Student: The target is a bacterial DUF503 domain-containing protein.

Target sequence: MVVGVVVWELHIPGCASLKDKRAVVKSLKDRLHARFNVSAAETAHQDLLQRAELSVAVVATDRRQAQSVLSSADGMVEGRARIIDSYTTFY

Starting nanobody, numbered sequentially: DVQLVESGGGLVQAGGSLRLSCAASGFTIYDAAMYWGRQAPGKGREWVSFIIVKIGLTAYASSVKGRFTISRDNAKNTLYLQMNNLKPEDTALYYCAKAAPLVDGKSNDSWGQGTQVTVSS

In silico complex, binder last:
């Protein structure tokens, strides 16, 4: 039993309003939930137009499985936003 | 110095609800990753629910998702587990824990002694 947590610092180019940014973030969260058994939340920068902090947690049987899920999630996020930085912790 | 004291367990009929509390001392839960686990008689320990308290990020085991909710009250330094639509298979000793990050494949979590939940049919 392992919980993997990743925190992504994102740049979301092309947003003209906070409504536009929130739609991109919601789409990312919905896609993450649809493809992975993860929890996801915007955890910072809610009031910034082209920035978001998006955090994901996965519960897995071991660290290898958790890392595999988080690596796949990276790939999906890269298609909609630029990952400025990321921080991963396992529990 | 770290202490975790669970309360709120008891006997409940299937379909019922209970709310567990975990009073923490010796550290501030706001700065911690916390979880609820459970152990049924003759079974290994099982993860139930997890929270990074500062950012509010939560996770649930598939067996409880949609029925259980982890929450906290930072002012009371207390973690909660709301358990709804309880089933006999939820019968277990429920414990809260301070999660330690894995270092070299190990973690040194701190656990409470637990509170018993018994669900009758």
């Amino acid at each position: 039993m392992v919980v993997g947590v990743v925190v992504w610092e994102l740049h979301i180019p092309g947003c003209a309003s906070l409504k536009d940014k929130r739609a991109v973030v919601k789409s990312l969260k919905d896609r993450l939930h649809a493809r992975f058994n993860v929890s996801a939340a915007e955890t910072a920068h809610q009031d910034l137009l082209q920035r978001a902090e998006l955090s994901v947690a996965v519960v897995a049987t071991d660290r290898r499985q958790a890392q595999s899920v988080l690596s796949s999630a990276d790939g999906m996020v890269e298609g909609r936003a630029r990952i400025i930085d990321s921080y991963t912790t396992f529990y | 110095d770290v202490q975790l004291v669970e309360s709120g367990g008891g006997l409940v009929q299937a379909g019922g609800s209970l709310r567990l509390s975990c009073a923490a001392s010796g550290f501030t839960i706001y700065d911690a990753a916390m979880y609820w686990g459970r152990q049924a008689p003759g079974k290994g320990r099982e993860w139930v629910s997890f929270i990074i308290v500062k950012i509010g990020l939560t996770a649930y085991a598939s067996s409880v998702k949609g029925r259980f909710t982890i929450s906290r009250d930072n002012a009371k330094n207390t973690l909660y587990l709301q358990m709804n639509n309880l089933k006999p298979e939820d019968t277990a000793l429920y414990y809260c824990a301070k999660a330690a990050p894995l270092v070299d494949g190990k973690s040194n979590d701190s656990w409470g002694q637990g509170t018993q939940v018994t669900v009758s049919s």

The structures here are modeled, so every effect on binding is a prediction rather than a measurement. What does D31W/A99L do to the binder?

Tutor: Predicted binding is improved, and this mutant becomes the reference, the design that later mutants are built on and compared with. In CDR3, L99 rests against target Y91 as alanine does, but offers more hydrophobic surface. Position 31 in CDR1 has no steady contact before or after. Nearby packing shifts: binder Y35 gains target M1, binder W47 trades target V3 for V59, and binder F50 trades target V5 and Y91 for A57. That rearrangement may help, but neither mutation can be credited alone.

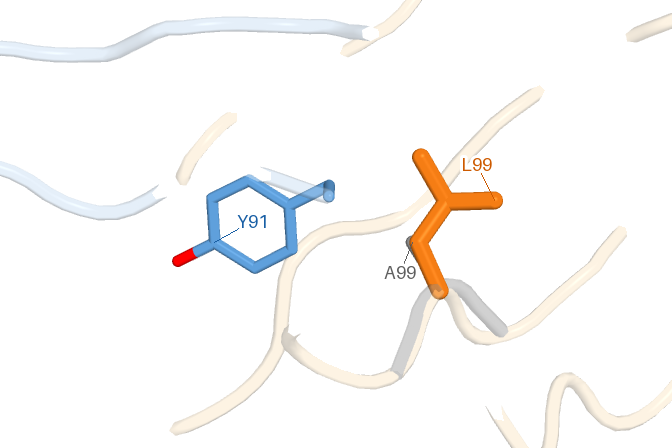
A99L is shown beside target Y91, with the old side chain gray, the new one orange and the target blue. These views use one predicted model apiece and draw its polar contacts as dashes; the discussion ignores those that don't recur across predictions.

Student: How does A32D/I52V/T58K/N108L compare?

Tutor: It ranks worse. In CDR2, I52 packs against target V5 and Y91, which valine, one carbon smaller, hardly reaches. T58K gives up a backbone hydrogen bond to target S39, while binder positions 32 and 108 have no lasting contact in either form. Looser packing at 52 is a plausible cause, though it is not isolated.

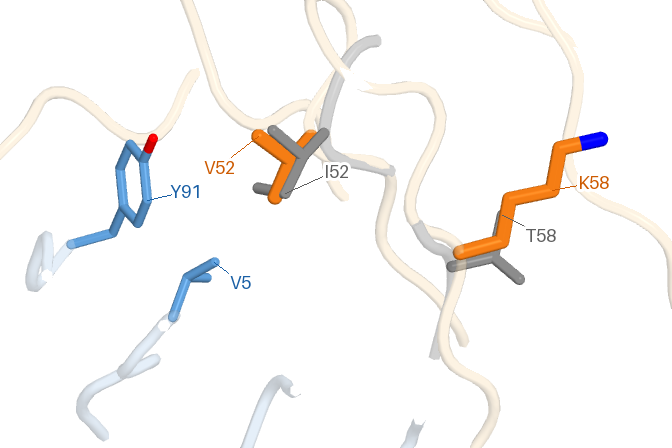
I52V and T58K are shown with target V5 and Y91.

Student: What about F50Y/P101W?

Tutor: Predicted affinity decreases sharply. In CDR2, F50 covers target V3, A57 and V59, and tyrosine loses V59. In CDR3, P101 lies against target T89 and Y91, and tryptophan keeps only Y91. Binder L57 and L99 pick up contacts, without making up the difference. A hydroxyl may suit that nonpolar patch poorly, or the loop may need proline's compact, rigid ring.

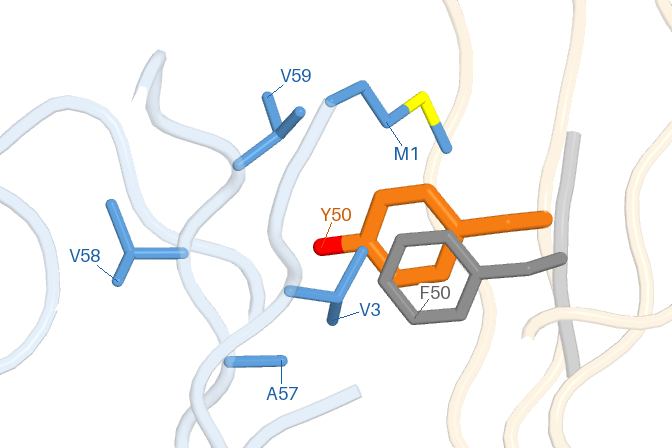
F50Y is shown among target M1, V3, A57, V58 and V59.

Student: And T58K/L102I?

Tutor: Predicted binding is essentially unchanged, so the reference stays. Like leucine, I102 in CDR3 touches target V2, F90 and Y91 and forms a backbone-to-backbone hydrogen bond with F90. Binder K58 again loses the bond to target S39, which suggests that this bond is dispensable.

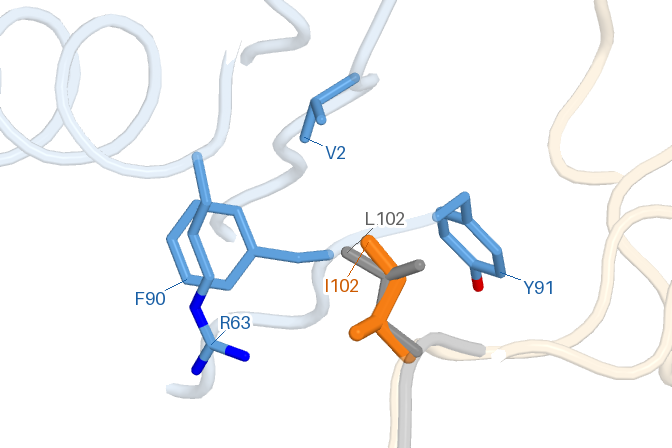
L102I is shown with target V2, R63, F90 and Y91.

Student: What happens with Y35F/L57N/T58I/L102H?

Tutor: This mutant ranks far worse. In CDR2, L57 sits against target A40, S55, V56 and A57. Asparagine replaces that packing with hydrogen bonds to target S39 and S55, and binder I55 loses target T43. The other mutated positions keep their contacts, with H102 even adding a bond to the backbone of target Y91. The likeliest reading is that new polar bonds, which must compete with water, do not repay the lost hydrophobic packing.

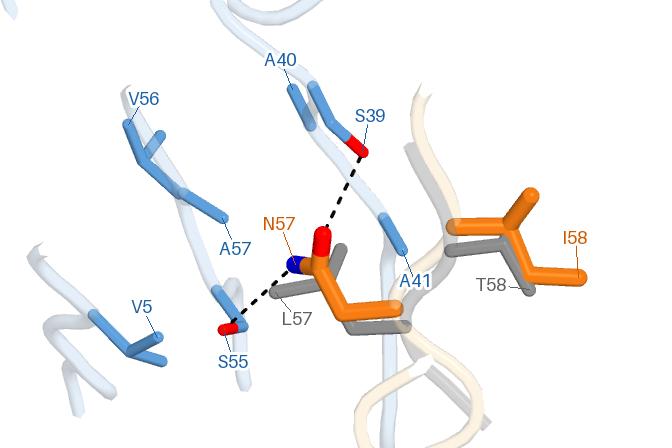
L57N and T58I are shown with target residues including S39, A40, S55 and A57.

Student: How does L57Y/P101K fare?

Tutor: Predicted binding is greatly reduced. The binder cannot be placed reliably on the target, so there are no new contacts to interpret. Judging from the reference, tyrosine may be too bulky for the leucine site by target A40 and A57, and lysine puts a flexible, charged chain where proline meets target T89 and Y91.

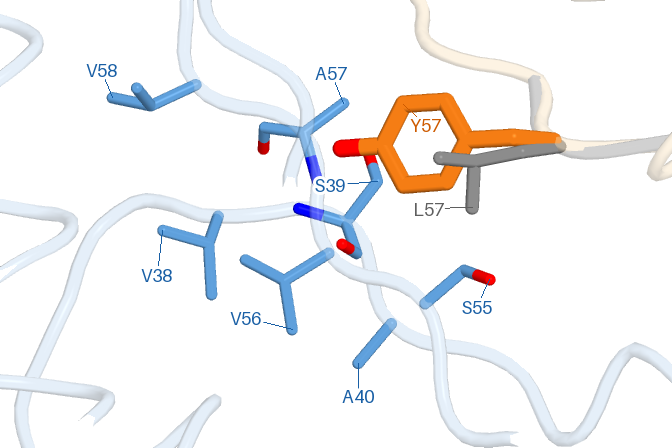
L57Y is laid onto the reference pose, near target S39, A40, S55 and A57.

Student: What does I55W/L57K/A59R/L102F give?

Tutor: It ranks far below the reference, again without a trustworthy model of the complex. In the reference, binder I55 touches target T43, binder A59 grazes target S39, and binder L102 lies along target F90 and Y91. All three grow, while the hydrophobic L57 becomes charged. Crowding or a buried charge could be responsible, but the effects cannot be separated.

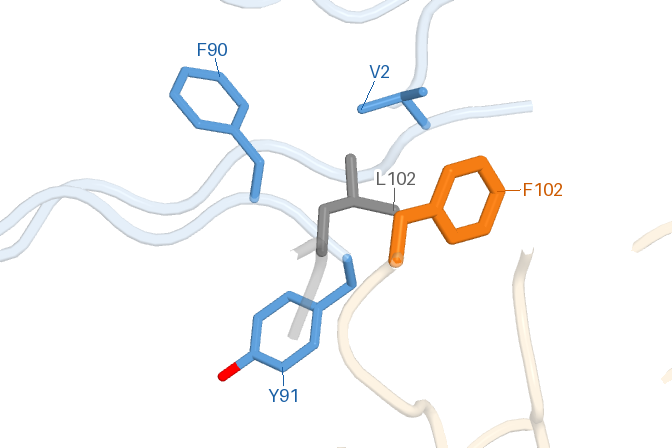
L102F is laid onto the reference pose beside target V2, F90 and Y91.

Student: And A33M/T58K/L102I/V103E?

Tutor: Predicted affinity increases, and all four mutations enter the reference. In CDR1, A33 contacts only target Y91, whereas the longer, flexible methionine also reaches target V3. Binder K58 only brushes target S39, I102 keeps leucine's contacts, and position 103 makes no steady contact either way. Since T58K/L102I is about neutral by itself, the gain probably comes from the other pair, with M33 offering the clearer structural explanation.

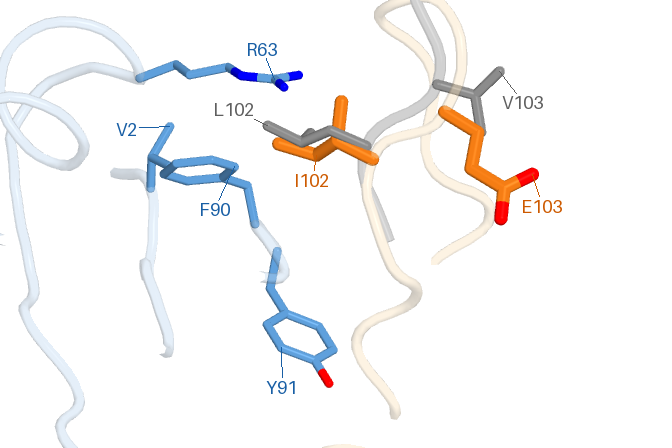
L102I and V103E are shown with target V2, R63, F90 and Y91.

Student: Where does I55Y/L57V/A59G/I102W rank?

Tutor: It ranks far worse, and its placement is too uncertain to read contacts from. Valine shortens the binder side chain that spans target A40 and S55 through A57. Large rings replace the isoleucines next to target T43 and F90, and glycine may loosen CDR2. Any of these could contribute, although a replaced L57 is a recurring feature of large losses.

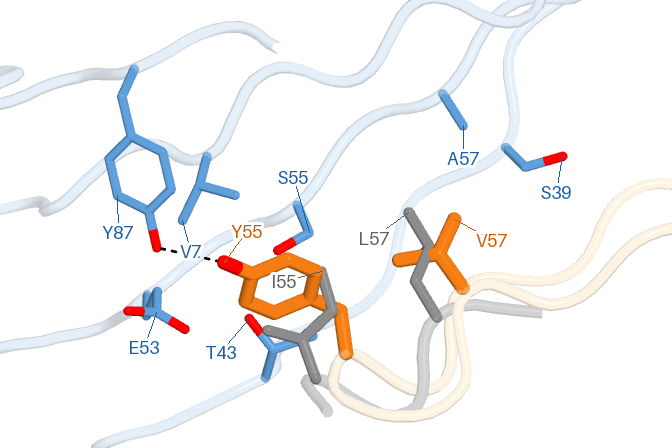
L57V and I55Y are shown with target residues including V7, T43, S55 and A57.

Student: What is the effect of I29L/Y30D/A32D/A100S?

Tutor: Predicted binding is improved, making this the new reference. The mutated residues themselves touch little: 29 and 30 have no steady contact, D32 now just reaches target Y91, and S100 skims it as alanine does. However, binder W31 gains a backbone hydrogen bond to target Y91, while binder I102 loses target V2. The mutations may act indirectly, by settling CDR1 into a shape that allows this bond.

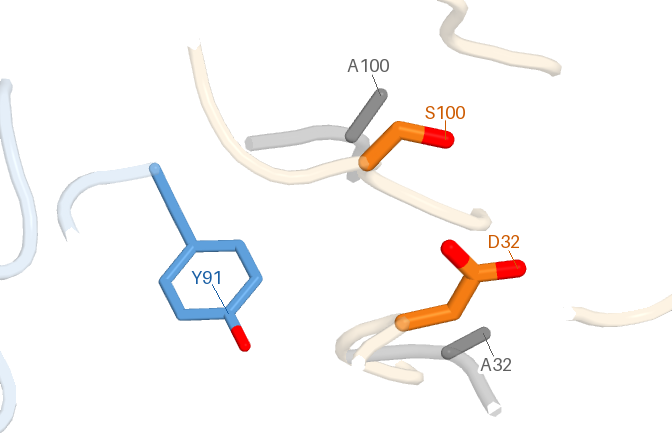
A100S and A32D are shown near target Y91.

Student: What about Y35H/F50T?

Tutor: Predicted affinity decreases steeply, and no dependable binding arrangement emerges. In the reference, binder Y35 covers target M1, and binder F50 covers target V3, A57 and V59. Smaller, more polar side chains probably cannot fill that hydrophobic area.

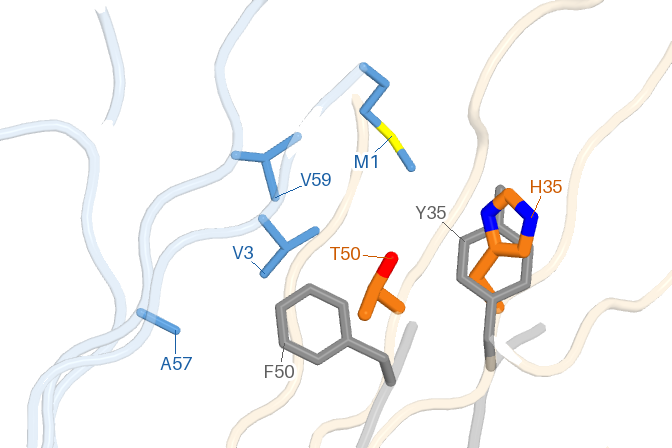
F50T and Y35H are shown with target M1, V3, A57 and V59.

Student: W31D/D32A restores two starting residues. How does it do?

Tutor: It ranks worse. In the reference, W31 leans on target V7 as well as bonding through its backbone to target Y91. Aspartate does neither, and A32 loses the faint contact with Y91. Binder I102 regains target V2, but that is apparently not enough. This supports a contribution from this stretch of CDR1.

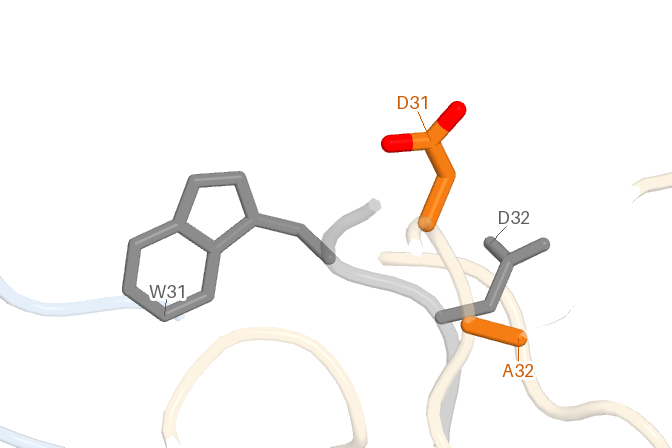
W31D and D32A are shown with the old binder laid onto the new pose and no target residue close enough to draw.

Student: And D32S/M33A/K58T/S100A?

Tutor: Predicted binding is strongly reduced. Alanine at 33 keeps target Y91 but cannot reach target V3. Binder position 32 loses its light touch on Y91, and W31 loses its hydrogen bond. Positions 58 and 100 stay marginal, and added packing by L99 and I102 does not compensate. The result fits a role for both methionine's reach and the shape of CDR1.

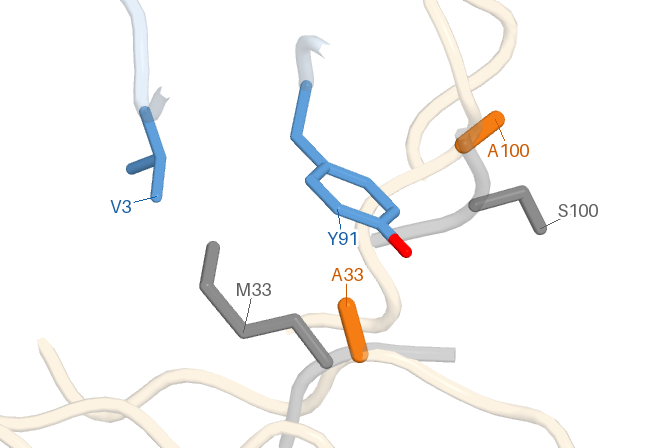
M33A and S100A are shown with target V3 and Y91.

Student: How does I52T/I55L compare?

Tutor: It ranks much worse. Threonine is branched like isoleucine, but smaller and polar, and at 52 it loses target Y91 and scarcely meets V5. Leucine at 55 keeps target V7 but loses T43, so even an isomer packs differently. As with the mutant containing I52V, the loss suggests that position 52 needs isoleucine's full hydrophobic bulk, though I55L may share the blame.

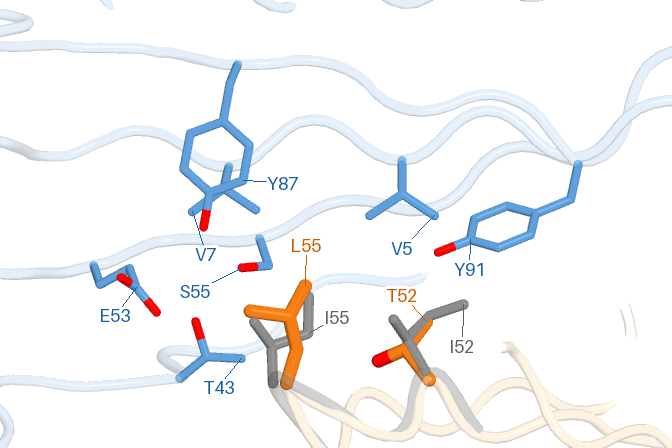
I55L and I52T are shown with target residues including V5, V7, T43 and Y91.

Student: What does W31Q/I102F do?

Tutor: Predicted affinity stays about level, and the reference is kept. Binder Q31 loses the packing against target V7 but preserves the backbone bond to Y91, which therefore does not require tryptophan. Binder F102 retains the contacts with target F90 and Y91, including the backbone bond, and adds V2 and R63. Both mutations may be neutral, or a gain may cancel a loss.

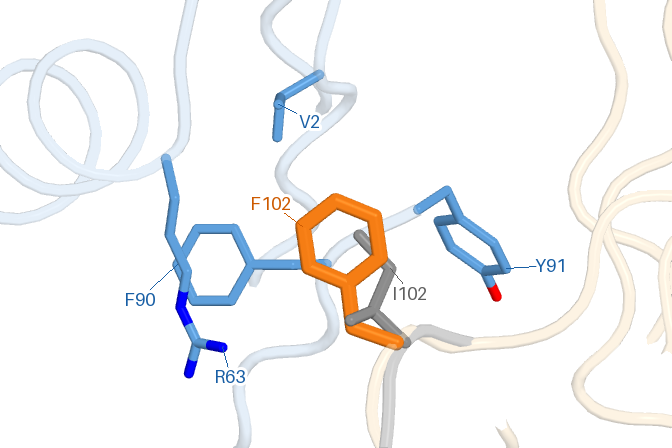
I102F is shown with target V2, R63, F90 and Y91.

Student: And Y35W/I52Q/K58S/S100E?

Tutor: There is a large decrease in predicted affinity. Binder Q52 loses target V5 and only grazes Y91, while binder M33 loses target V3 and W31 loses its backbone bond. Binder W35 still meets target M1, and E100 stays peripheral. Neither a backbone bond from S58 to target S39 nor extra packing by L99 and I102 rescues it. A polar residue at 52 may disturb the whole cluster around target Y91.

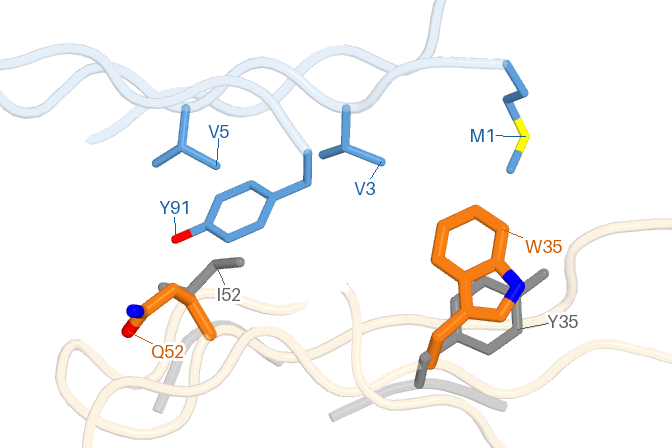
I52Q and Y35W are shown with target M1, V3, V5 and Y91.

Student: Which design is best overall?

Tutor: The one carrying I29L/Y30D/D31W/A32D/A33M/T58K/A99L/A100S/L102I/V103E. It ranks far better than the start, and its interface is predicted with confidence.

Final sequence: DVQLVESGGGLVQAGGSLRLSCAASGFTLDWDMMYWGRQAPGKGREWVSFIIVKIGLKAYASSVKGRFTISRDNAKNTLYLQMNNLKPEDTALYYCAKLSPIEDGKSNDSWGQGTQVTVSS

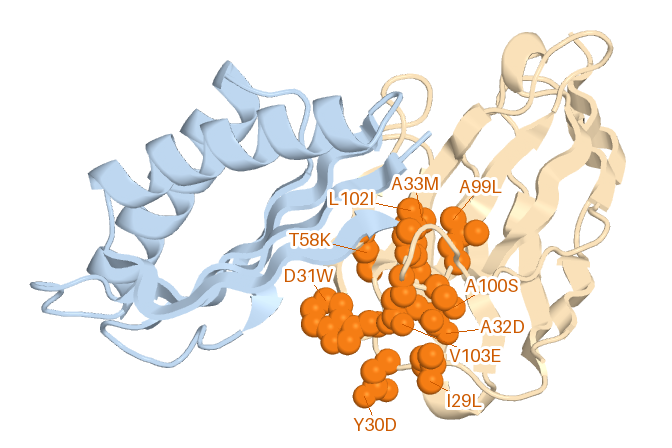
The whole final complex is shown with the target pale blue, the binder pale orange and the side chains that differ from the start as orange spheres.

Student: So what does this target want from a binder?

Tutor: The predictions favor closely fitted hydrophobic side chains across the target's strands. In CDR2, that means F50 on target V3, A57 and V59, I52 on target V5 and Y91, I55 on target V7 and T43, and L57 on target A40 and S55 through A57. Binder Y35 and W47 add aromatic cover for target M1.

They also favor surrounding target Y91, with the long M33 bridging to target V3, the compact P101 beside target T89, and a hydrophobic residue at 102, where leucine, isoleucine and phenylalanine all appear acceptable. Backbone hydrogen bonds from binder 31 to target Y91 and from binder 102 to target F90 look worth preserving, whereas the one to target S39 seems optional.

The changes to avoid are shrinking or adding polarity at binder positions 50, 52 and 57, enlarging L57, and replacing P101. Those warnings are inferred from combined mutations, but they point the same way: the predictions favor keeping the nonpolar fit over trading it for extra hydrogen bonds or sheer bulk.